Engineer: The target is the RNA-binding protein PNO1, and the binder is a 66-residue minibinder.

Target sequence: MAEAQSSSVTKESSSESSKMDLDTKKGDGEFTKVEKKVSRKRKHDGAEAMDTDKPTKRPSFPPISPDKLLEGKVDLRKIPVPPNRYTPLKENWMKIYTPVVEHLKLQIRFNLRTRHVEIKSCKETRDVGALQKGADFVRAFTLGFDVEDALALVRLDDLFLESFEVADVKASLKGEHLSRAIGRIAGKGGKTKFTIENVTKTRIVLADTKIHLLGSFQNIKTARTAICNLILGSPPSKVYGQMRAVAARSAERF

Starting binder: SYEADKKYLASQLQMRADRLKELAREIAAAGGKDPELIEKFRLNLANFRITLGDYNRLFVPGYKPQ

In silico complex, binder last:
């Protein structure tokens, strides 16, 4: 019993997994199309009357792909809001709400009991990546990014949010040494951080011992390398030279 | 915090009600059939109902979840 179950599950999982990956791409396109077509073109039409009285408690997202059961377990995202971001969240709520609801076609609320922003897909949500974009946008805001900078995550496909601890670069940093490493990243009047942001086309938030980066994959990699070198003690002028050389090579590869 | 949270949700409900009224006017001005405007209205209405439910659960005495 145990022998047969373990062995066959392991073998089947690995083999089917590689095949299913290729078929999963097909599912994405057809899921979107099938949902549109099968939905009688528009739950949109019937939804106005039927949604208000029929599906009060019923989910609007039927399973479309047989493999969706393996992936579709998350249709809700909860983003904790640190206390220092409560007031900015409340003051900027409509600037956050409107893109998430009207552009990404999601449902969003601020749960006052748990102090989380909750984002949920709905029947209007067409883009498979919309929920992740909304979660990333809100998360960027809660990490300390301005709404305008974070909005790029909603509007563009090639932007990412990456976070790491200063201690992840150099675990021995503690106390005053940690504070000095963070100070080196910021620089006098924030000049070092500003220079990195401009050269790499990223945005950087320094939050206590955490560093948050917003930008394209390659730009984040360049900015992360510059920041890591500053943490390790390299002088800013050396870091700038290396960083600019990387940016020049990226431009020439075109 | 109770009073601040109640005022916050009430103001959010008001702003979203105002958005729904604005969209209704835009729909009417566009001839009543613009599918993008109608979709925006439905999205905002669904989100209004979510926040109204939160308000009722937190601040309406005796309210019971369905």
């Amino acid at each position: 019993m145990a022998e047969a179950q373990s062995s066959s599950v392991t073998k089947e999982s690995s083999s089917e997994s590689s095949k299913m990956d290729l078929d999963t791409k097909k599912g994405d396109g057809e899921f979107t199309k099938v949902e549109k077509k099968v939905s009688r073109k528009r739950k949109h039409d019937g939804a106005e009357a039927m949604d208000t009285d029929k599906p009060t408690k019923r989910p609007s997202f039927p399973p479309i792909s047989p493999d969706k059961l393996l992936e579709g377990k998350v249709d809700l995202r909860k983003i904790p809001v640190p206390p220092n971001r409560y007031t900015p969240l409340k003051e900027n709520w409509m600037k956050i709400y409107t893109p998430v609801v009207e552009h990404l076609k999601l449902q969003i609320r601020f749960n006052l009991r748990t102090r989380h922003v909750e984002i949920k897909s709905c029947k209007e949500t067409r883009d498979v990546g919309a929920l992740q974009k909304g979660a990333d946008f809100v998360r960027a805001f809660t990490l300390g990014f301005d709404v305008e900078d974070a909005l790029a995550l909603v509007r563009l496909d090639d932007l990412f949010l990456e976070s790491f601890e200063v201690a992840d670069v150099k675990a021995s940093l503690k106390g005053e040494h940690l504070s000095r490493a963070i100070g080196r990243i910021a620089g006098k009047g924030g000049k070092t951080k500003f220079t990195i942001e401009n050269v790499t086309k990223t945005r950087i938030v320094l939050a206590d011992t955490k560093i948050h980066l917003l930008g394209s994959f390659q730009n984040i990699k360049t900015a992360r390398t510059a920041i890591c070198n500053l943490i390790l003690g390299s002088p800013p002028s050396k870091v700038y030279g290396q960083m600019r050389a990387v940016a020049a090579r990226s431009a020439e590869r075109f | 915090s109770y009073e601040a949270d109640k005022k916050y949700l009430a103001s959010q409900l008001q702003m979203r009600a105002d958005r729904l009224k604005e969209l209704a006017r835009e729909i009417a001005a566009a001839g009543g059939k613009d599918p993008e405007l109608i979709e925006k209205f439905r999205l905002n209405l669904a989100n209004f109902r979510i926040t109204l439910g939160d308000y009722n659960r937190l601040f309406v005495p005796g309210y019971k979840p369905q």

Where do they meet?

Analyst: The site runs from a helical stretch of the target, including K90, W93, Y97 and E102, into strands and loops carrying K105, Q107, R109, L112 and E124. Two binder helices lie against it. Every structure here comes from a model, and every effect on binding is computed from those structures, not measured. Each variant is built on, and compared with, the best design so far, the incumbent.

Engineer: On binder helix 1, Y8 rests against target K90 and L9 against target L112. What does Y8D/L9W do?

Analyst: Predicted affinity falls sharply, and the binder cannot be placed reliably. Trading a ring for a charge may remove packing, or tryptophan may crowd its neighbours, but the two effects cannot be separated.

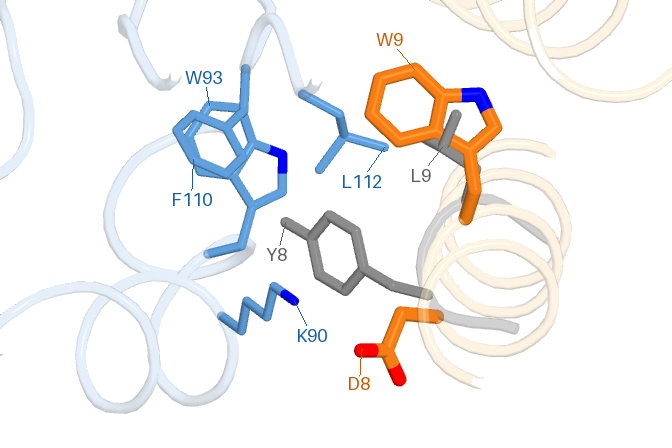
Y8D/L9W is overlaid on the earlier pose, with old side chains gray, new ones orange, and target K90, W93, F110 and L112 blue. These views use one predicted model apiece and draw its polar contacts as dashes; the description keeps to bonds found in a majority of the models.

Engineer: Q12, also on helix 1, lies against target W93. How does Q12L fare?

Analyst: It is predicted to be harmless but no real gain, so Q12 stays. In a different pose, leucine touches target W93 and F110. Reaching another hydrophobic residue does not necessarily improve the interface as a whole.

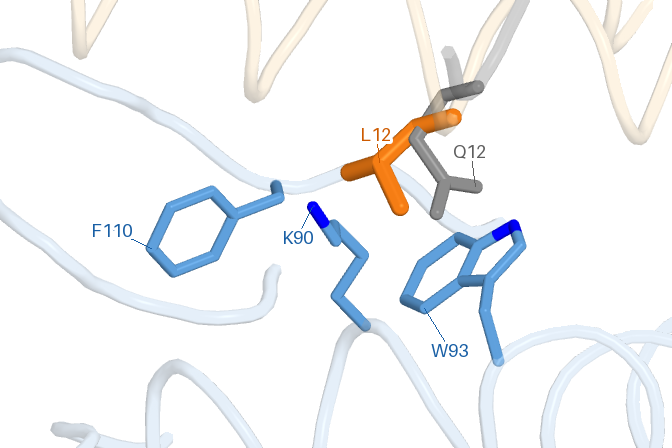
Q12L is shown in the new pose with target K90, W93 and F110.

Engineer: On helix 2, L43 packs against target K105 and E124, while R49 has no consistent partner. What about L43K/R49Y?

Analyst: This variant is expected to be a much weaker binder, with no dependable pose. A lysine beside target K105 could be repelled, although R49Y may share the blame.

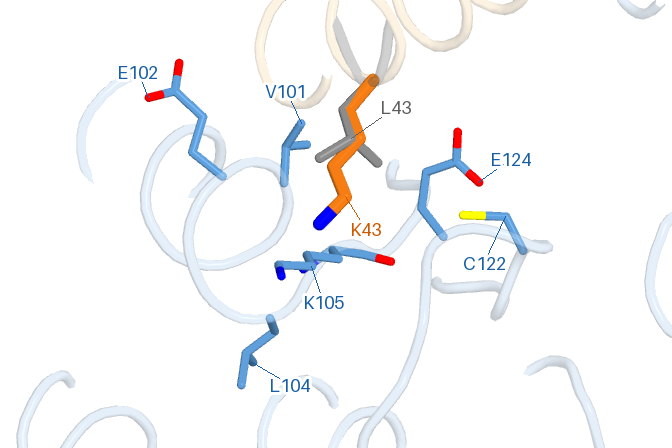
L43K is overlaid on the earlier pose near target V101, E102, K105 and E124.

Engineer: I38 on helix 2 makes no lasting contact with the target. What happens with I38K?

Analyst: Predicted affinity is about level, and the mutation is not kept. The pose shifts, but lysine finds no regular partner either, which probably explains the tolerance.

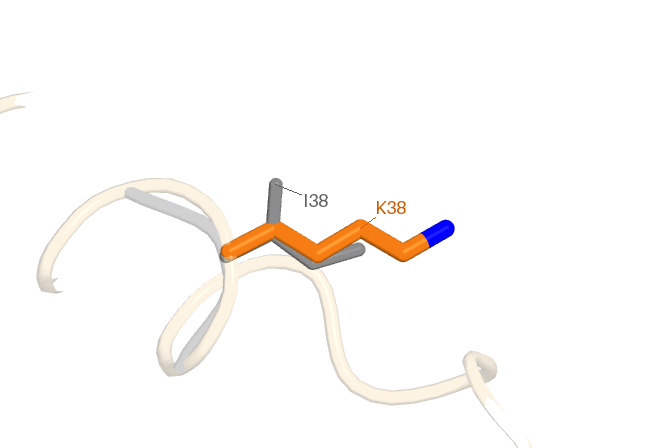
I38K is shown in the new pose, with no target residue close enough to draw.

Engineer: Binder E39 forms a salt bridge with target K105 and touches target E124, which binder R42 only grazes. What does E39F/R42M do to this stretch of helix 2?

Analyst: The pair is predicted to be very harmful and leaves the pose uncertain. Phenylalanine cannot replace the charge pairing with the target's lysine. That is a plausible cause, though neither mutation appears alone.

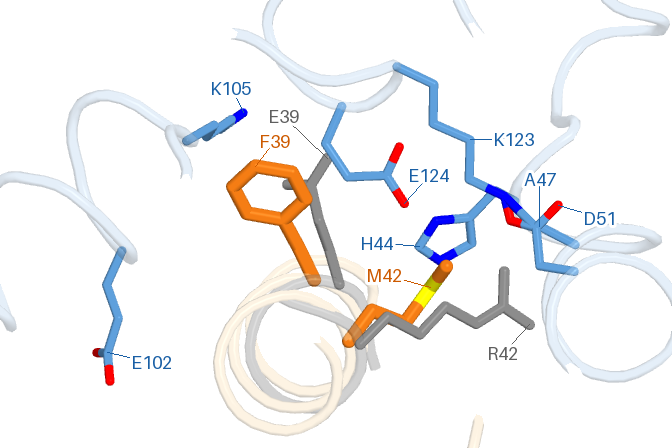
E39F/R42M is overlaid on the earlier pose near target E102, K105, K123 and E124.

Engineer: I50 on helix 2 lies across target strand residues Q107 and R109. And I50H?

Analyst: Predicted affinity falls steeply, and no convincing pose emerges. Isoleucine probably fits against the hydrocarbon stems of those polar side chains in a way that a flat, polar ring cannot.

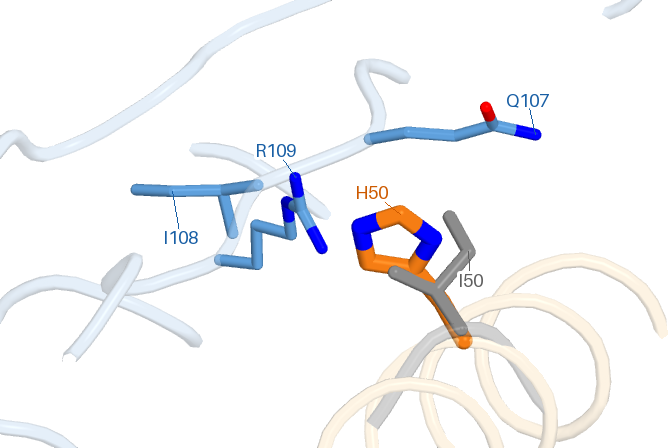
I50H is overlaid on the earlier pose beside target Q107, I108 and R109.

Engineer: Back at binder Q12, against target W93, what comes of Q12R?

Analyst: It is expected to be a far weaker binder, without a trustworthy placement. Arginine can stack on tryptophan, but its length or charge may be hard to accommodate here.

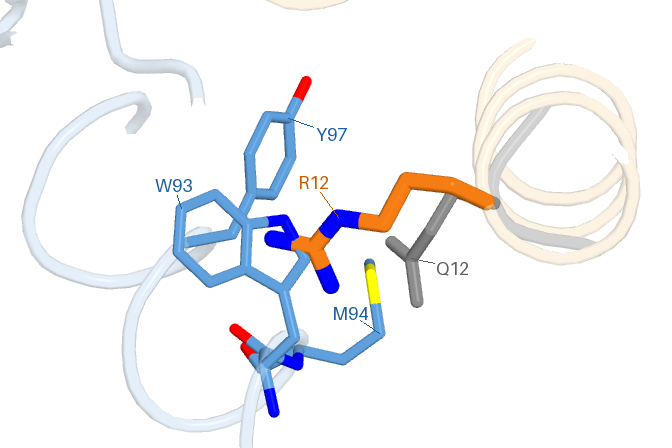
Q12R is overlaid on the earlier pose near target W93, M94 and Y97.

Engineer: L58, late in helix 2, just brushes target L112. Does L58S matter?

Analyst: It is predicted to be harmful. The pose shifts, and serine holds no regular contact. Leucine may cover a hydrophobic edge of the site, or support the helix better than serine does.

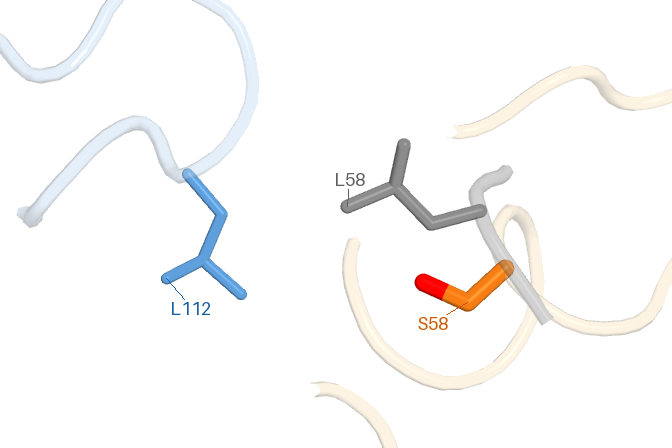
L58S is shown with target L112.

Engineer: On helix 2, L43 meets target K105 and E124, and D54 makes a salt bridge with target R109. How about L43W/D54W?

Analyst: Predicted affinity falls a long way, and the pose is unresolved. The salt bridge cannot survive this change, and either large ring might clash, so the cause could lie at either position.

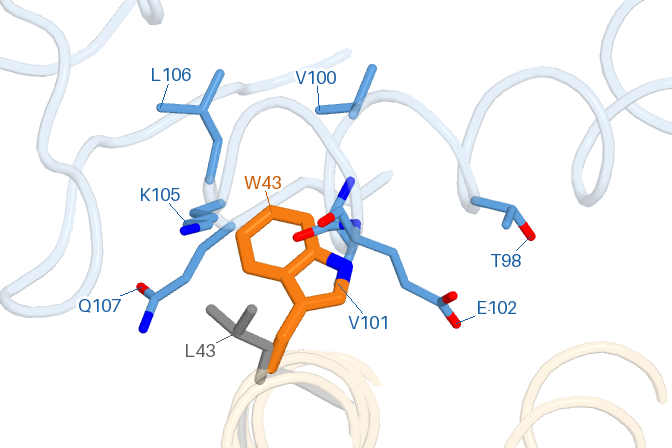
L43W is overlaid on the earlier pose near target V101, E102, K105 and Q107.

Engineer: D5 on helix 1 pairs with the charge of target K90 and touches target L112. What if it changes along with L43, the neighbour of target K105 and E124, in D5L/L43V?

Analyst: That is predicted to be severely harmful, with no reliable pose to inspect. Leucine gives up the charge, while valine has less reach than leucine and suits helices less well. Either could contribute.

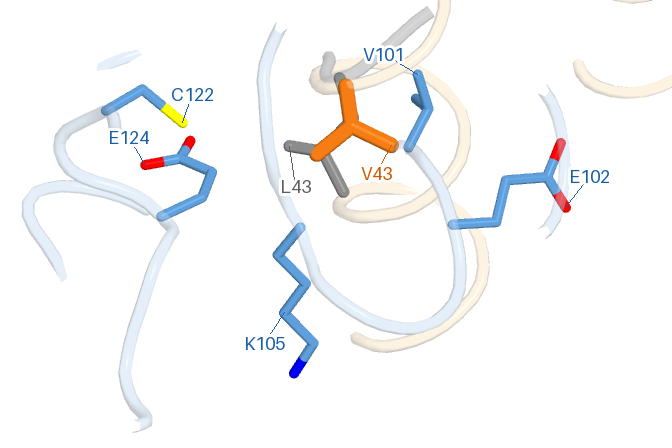
L43V is overlaid on the earlier pose near target V101, K105 and E124.

Engineer: N47 on helix 2 sits against target Y97, V101 and Q107, and hydrogen-bonds to the target backbone at L106 and I108. What does N47H give?

Analyst: The variant is expected to be a much weaker binder and has no clear placement. Backbone hydrogen bonds demand precise geometry, and histidine's larger ring probably cannot stand in for the small amide.

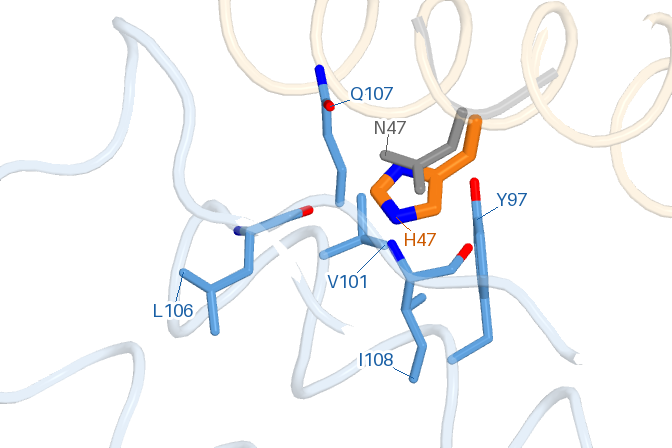
N47H is overlaid on the earlier pose among target Y97, V101, L106, Q107 and I108.

Engineer: The starting design is still the incumbent, with Y8 against target K90. What about Y8F?

Analyst: Predicted affinity rises, and this becomes the incumbent. In a shifted pose, F8 touches target W93 as well as K90. Removing the hydroxyl may let the ring settle into a more hydrophobic spot.

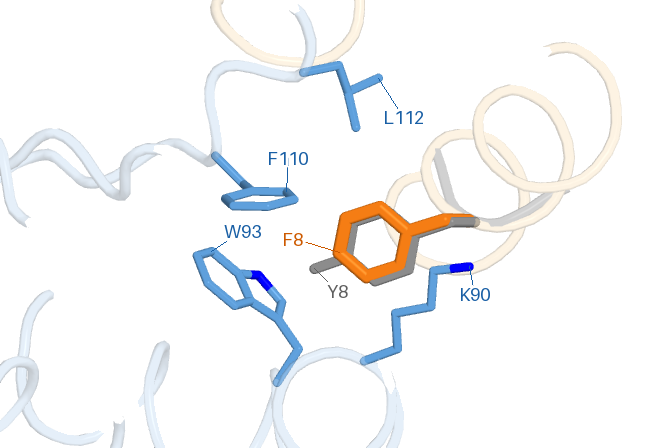
Y8F is shown in the new pose with target K90, W93, F110 and L112.

Engineer: With F8 in place, L43 still lies against target K105 and E124. How does L43S do?

Analyst: It is predicted to be harmful. Serine only skims target V101, K105 and E124, and binder E39 loses its packing against K105, although binder N47 gains a hydrogen bond to the backbone of target L106. Leucine seems to offer the right hydrophobic reach, which also fits the paired variants with lysine, tryptophan or valine here.

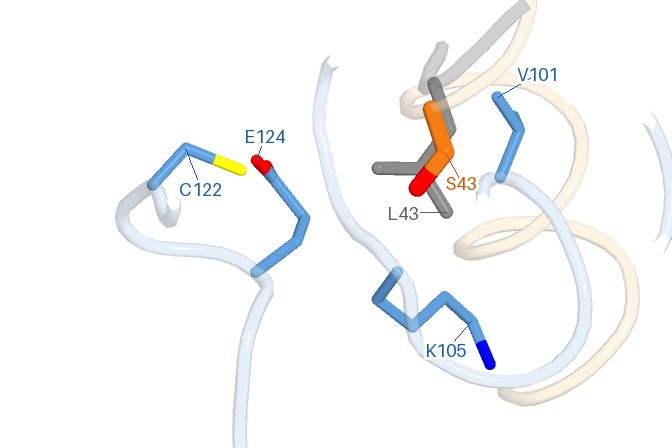
L43S is shown with target V101, K105, C122 and E124.

Engineer: In this incumbent, Q12 both touches target W93 and hydrogen-bonds to it. What does Q12L do now?

Analyst: This time predicted affinity falls. Leucine still touches target W93 but cannot make that bond, the pose shifts, and binder F8 loses its contact with W93. The starting design has neither interaction to lose, which may be why the same mutation is neutral there.

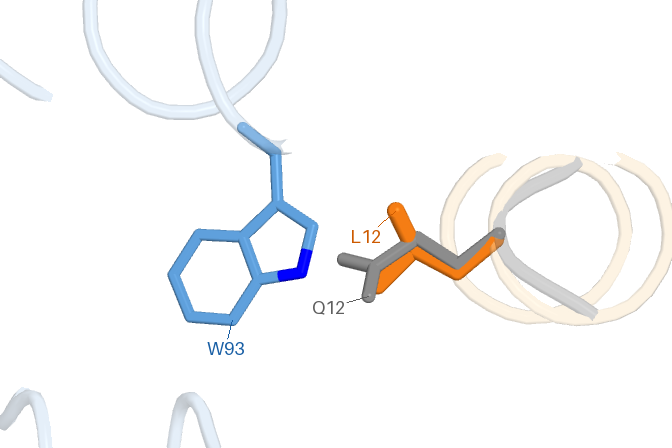
Q12L is shown in the new pose beside target W93.

Engineer: Binder F8 contacts target K90 and W93. What follows from F8V?

Analyst: It is expected to be a far weaker binder. The pose moves, and valine reaches only target K90. Together with Y8F, this suggests that the position needs a large nonpolar side chain that extends to the target's tryptophan.

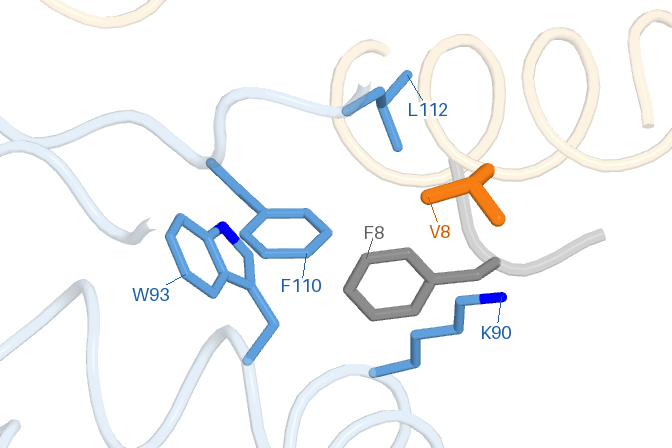
F8V is shown with target K90, W93, F110 and L112.

Engineer: In the Y8F incumbent, D5 hydrogen-bonds to target Y86 and touches target L112. And D5H?

Analyst: Predicted affinity falls. Histidine lies against target F110 and L112 in a shifted pose, without the bond to Y86. Its packing apparently does not repay that loss.

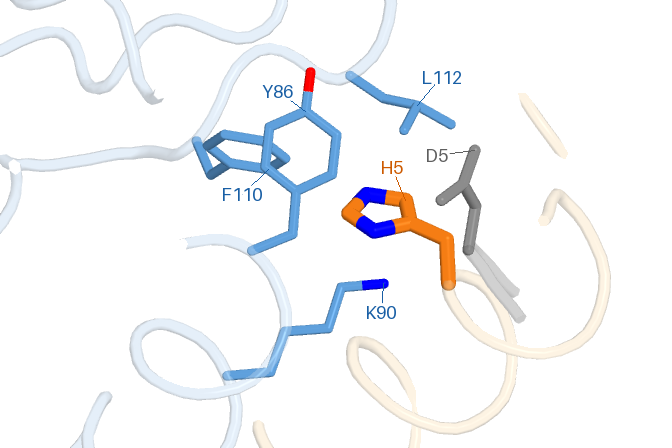
D5H is shown with target Y86, K90, F110 and L112.

Engineer: So D5 keeps those contacts, while R16, further along helix 1, rests on target Y97. What about D5F/R16L?

Analyst: The pair is predicted to be helpful and joins Y8F in the incumbent. F5 packs against target K90, F110, L112 and R115, and L16 keeps the contact with target Y97. Elsewhere, binder N44 gains packing against that tyrosine, binder N47 loses it against target V101, and binder R57 comes near the like charge of target R109. Phenylalanine may fill its patch better than the more polar histidine, but neither mutation can take the credit alone.

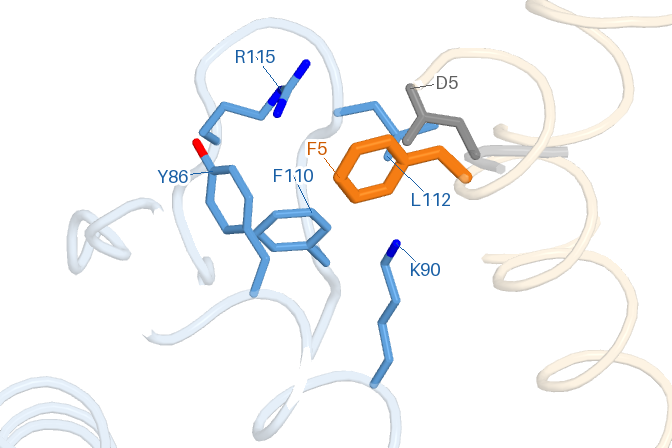
D5F is shown with target Y86, K90, F110, L112 and R115.

Engineer: Binder L16 now sits against target Y97. What does L16Q do?

Analyst: This variant is expected to be a stronger binder and becomes the incumbent. Glutamine retains the Y97 contact and adds a hydrogen bond to target W93. Binder F8 also reaches target L89, and binder M15 reaches target W93. The amide probably helps by giving the tryptophan a polar partner while preserving the packing.

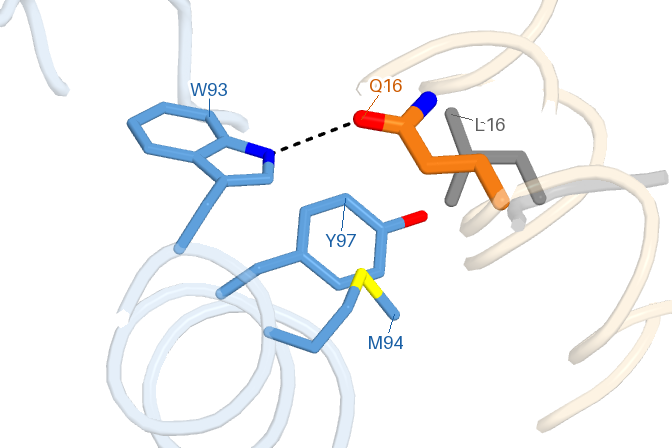
L16Q is shown with target W93, M94 and Y97.

Engineer: Which design comes out best overall?

Analyst: The one carrying D5F/Y8F/R16Q, which is expected to be a much stronger binder than the start and has a confidently modelled interface.

Final binder: SYEAFKKFLASQLQMQADRLKELAREIAAAGGKDPELIEKFRLNLANFRITLGDYNRLFVPGYKPQ

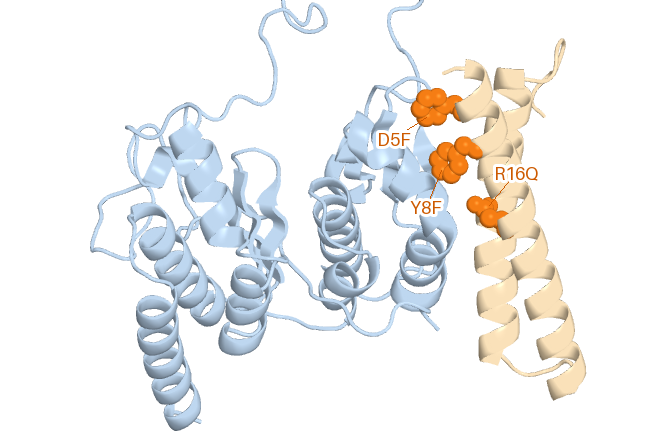
The whole final complex shows the target in pale blue and the binder in pale orange, with the side chains of D5F/Y8F/R16Q as orange spheres.

Engineer: What does this target want from a binder?

Analyst: On helix 1, the predictions favor nonpolar rings followed by neutral amides. F8 covers target L89, K90, W93 and F110. F5 covers target Y86, F110, L112 and R115, though its support comes from a paired mutation. Q12 packs against target W93, while Q16 hydrogen-bonds to that residue and rests on target Y97.

On helix 2, they favor the starting residues: leucine at 43 against target K105 and E124, asparagine at 47 to bond with the target's strand backbone, isoleucine at 50 across target Q107 and R109, and leucine at 58 by target L112. Binder E39 and D54 form salt bridges with target K105 and R109 respectively, and look worth keeping, although each is changed only in a pair. Binder R19 and N44 make polar contacts with target E102, but no variant tests them.

The predictions disfavor shrinking the side chain to valine at 8 or serine at 43 or 58, placing histidine at 5, 47 or 50, and replacing glutamine 12 with arginine or, once F8 is present, with leucine. Overall they favor hydrophobic side chains sized to their patch, with amides wherever the target offers a hydrogen bond within that packing.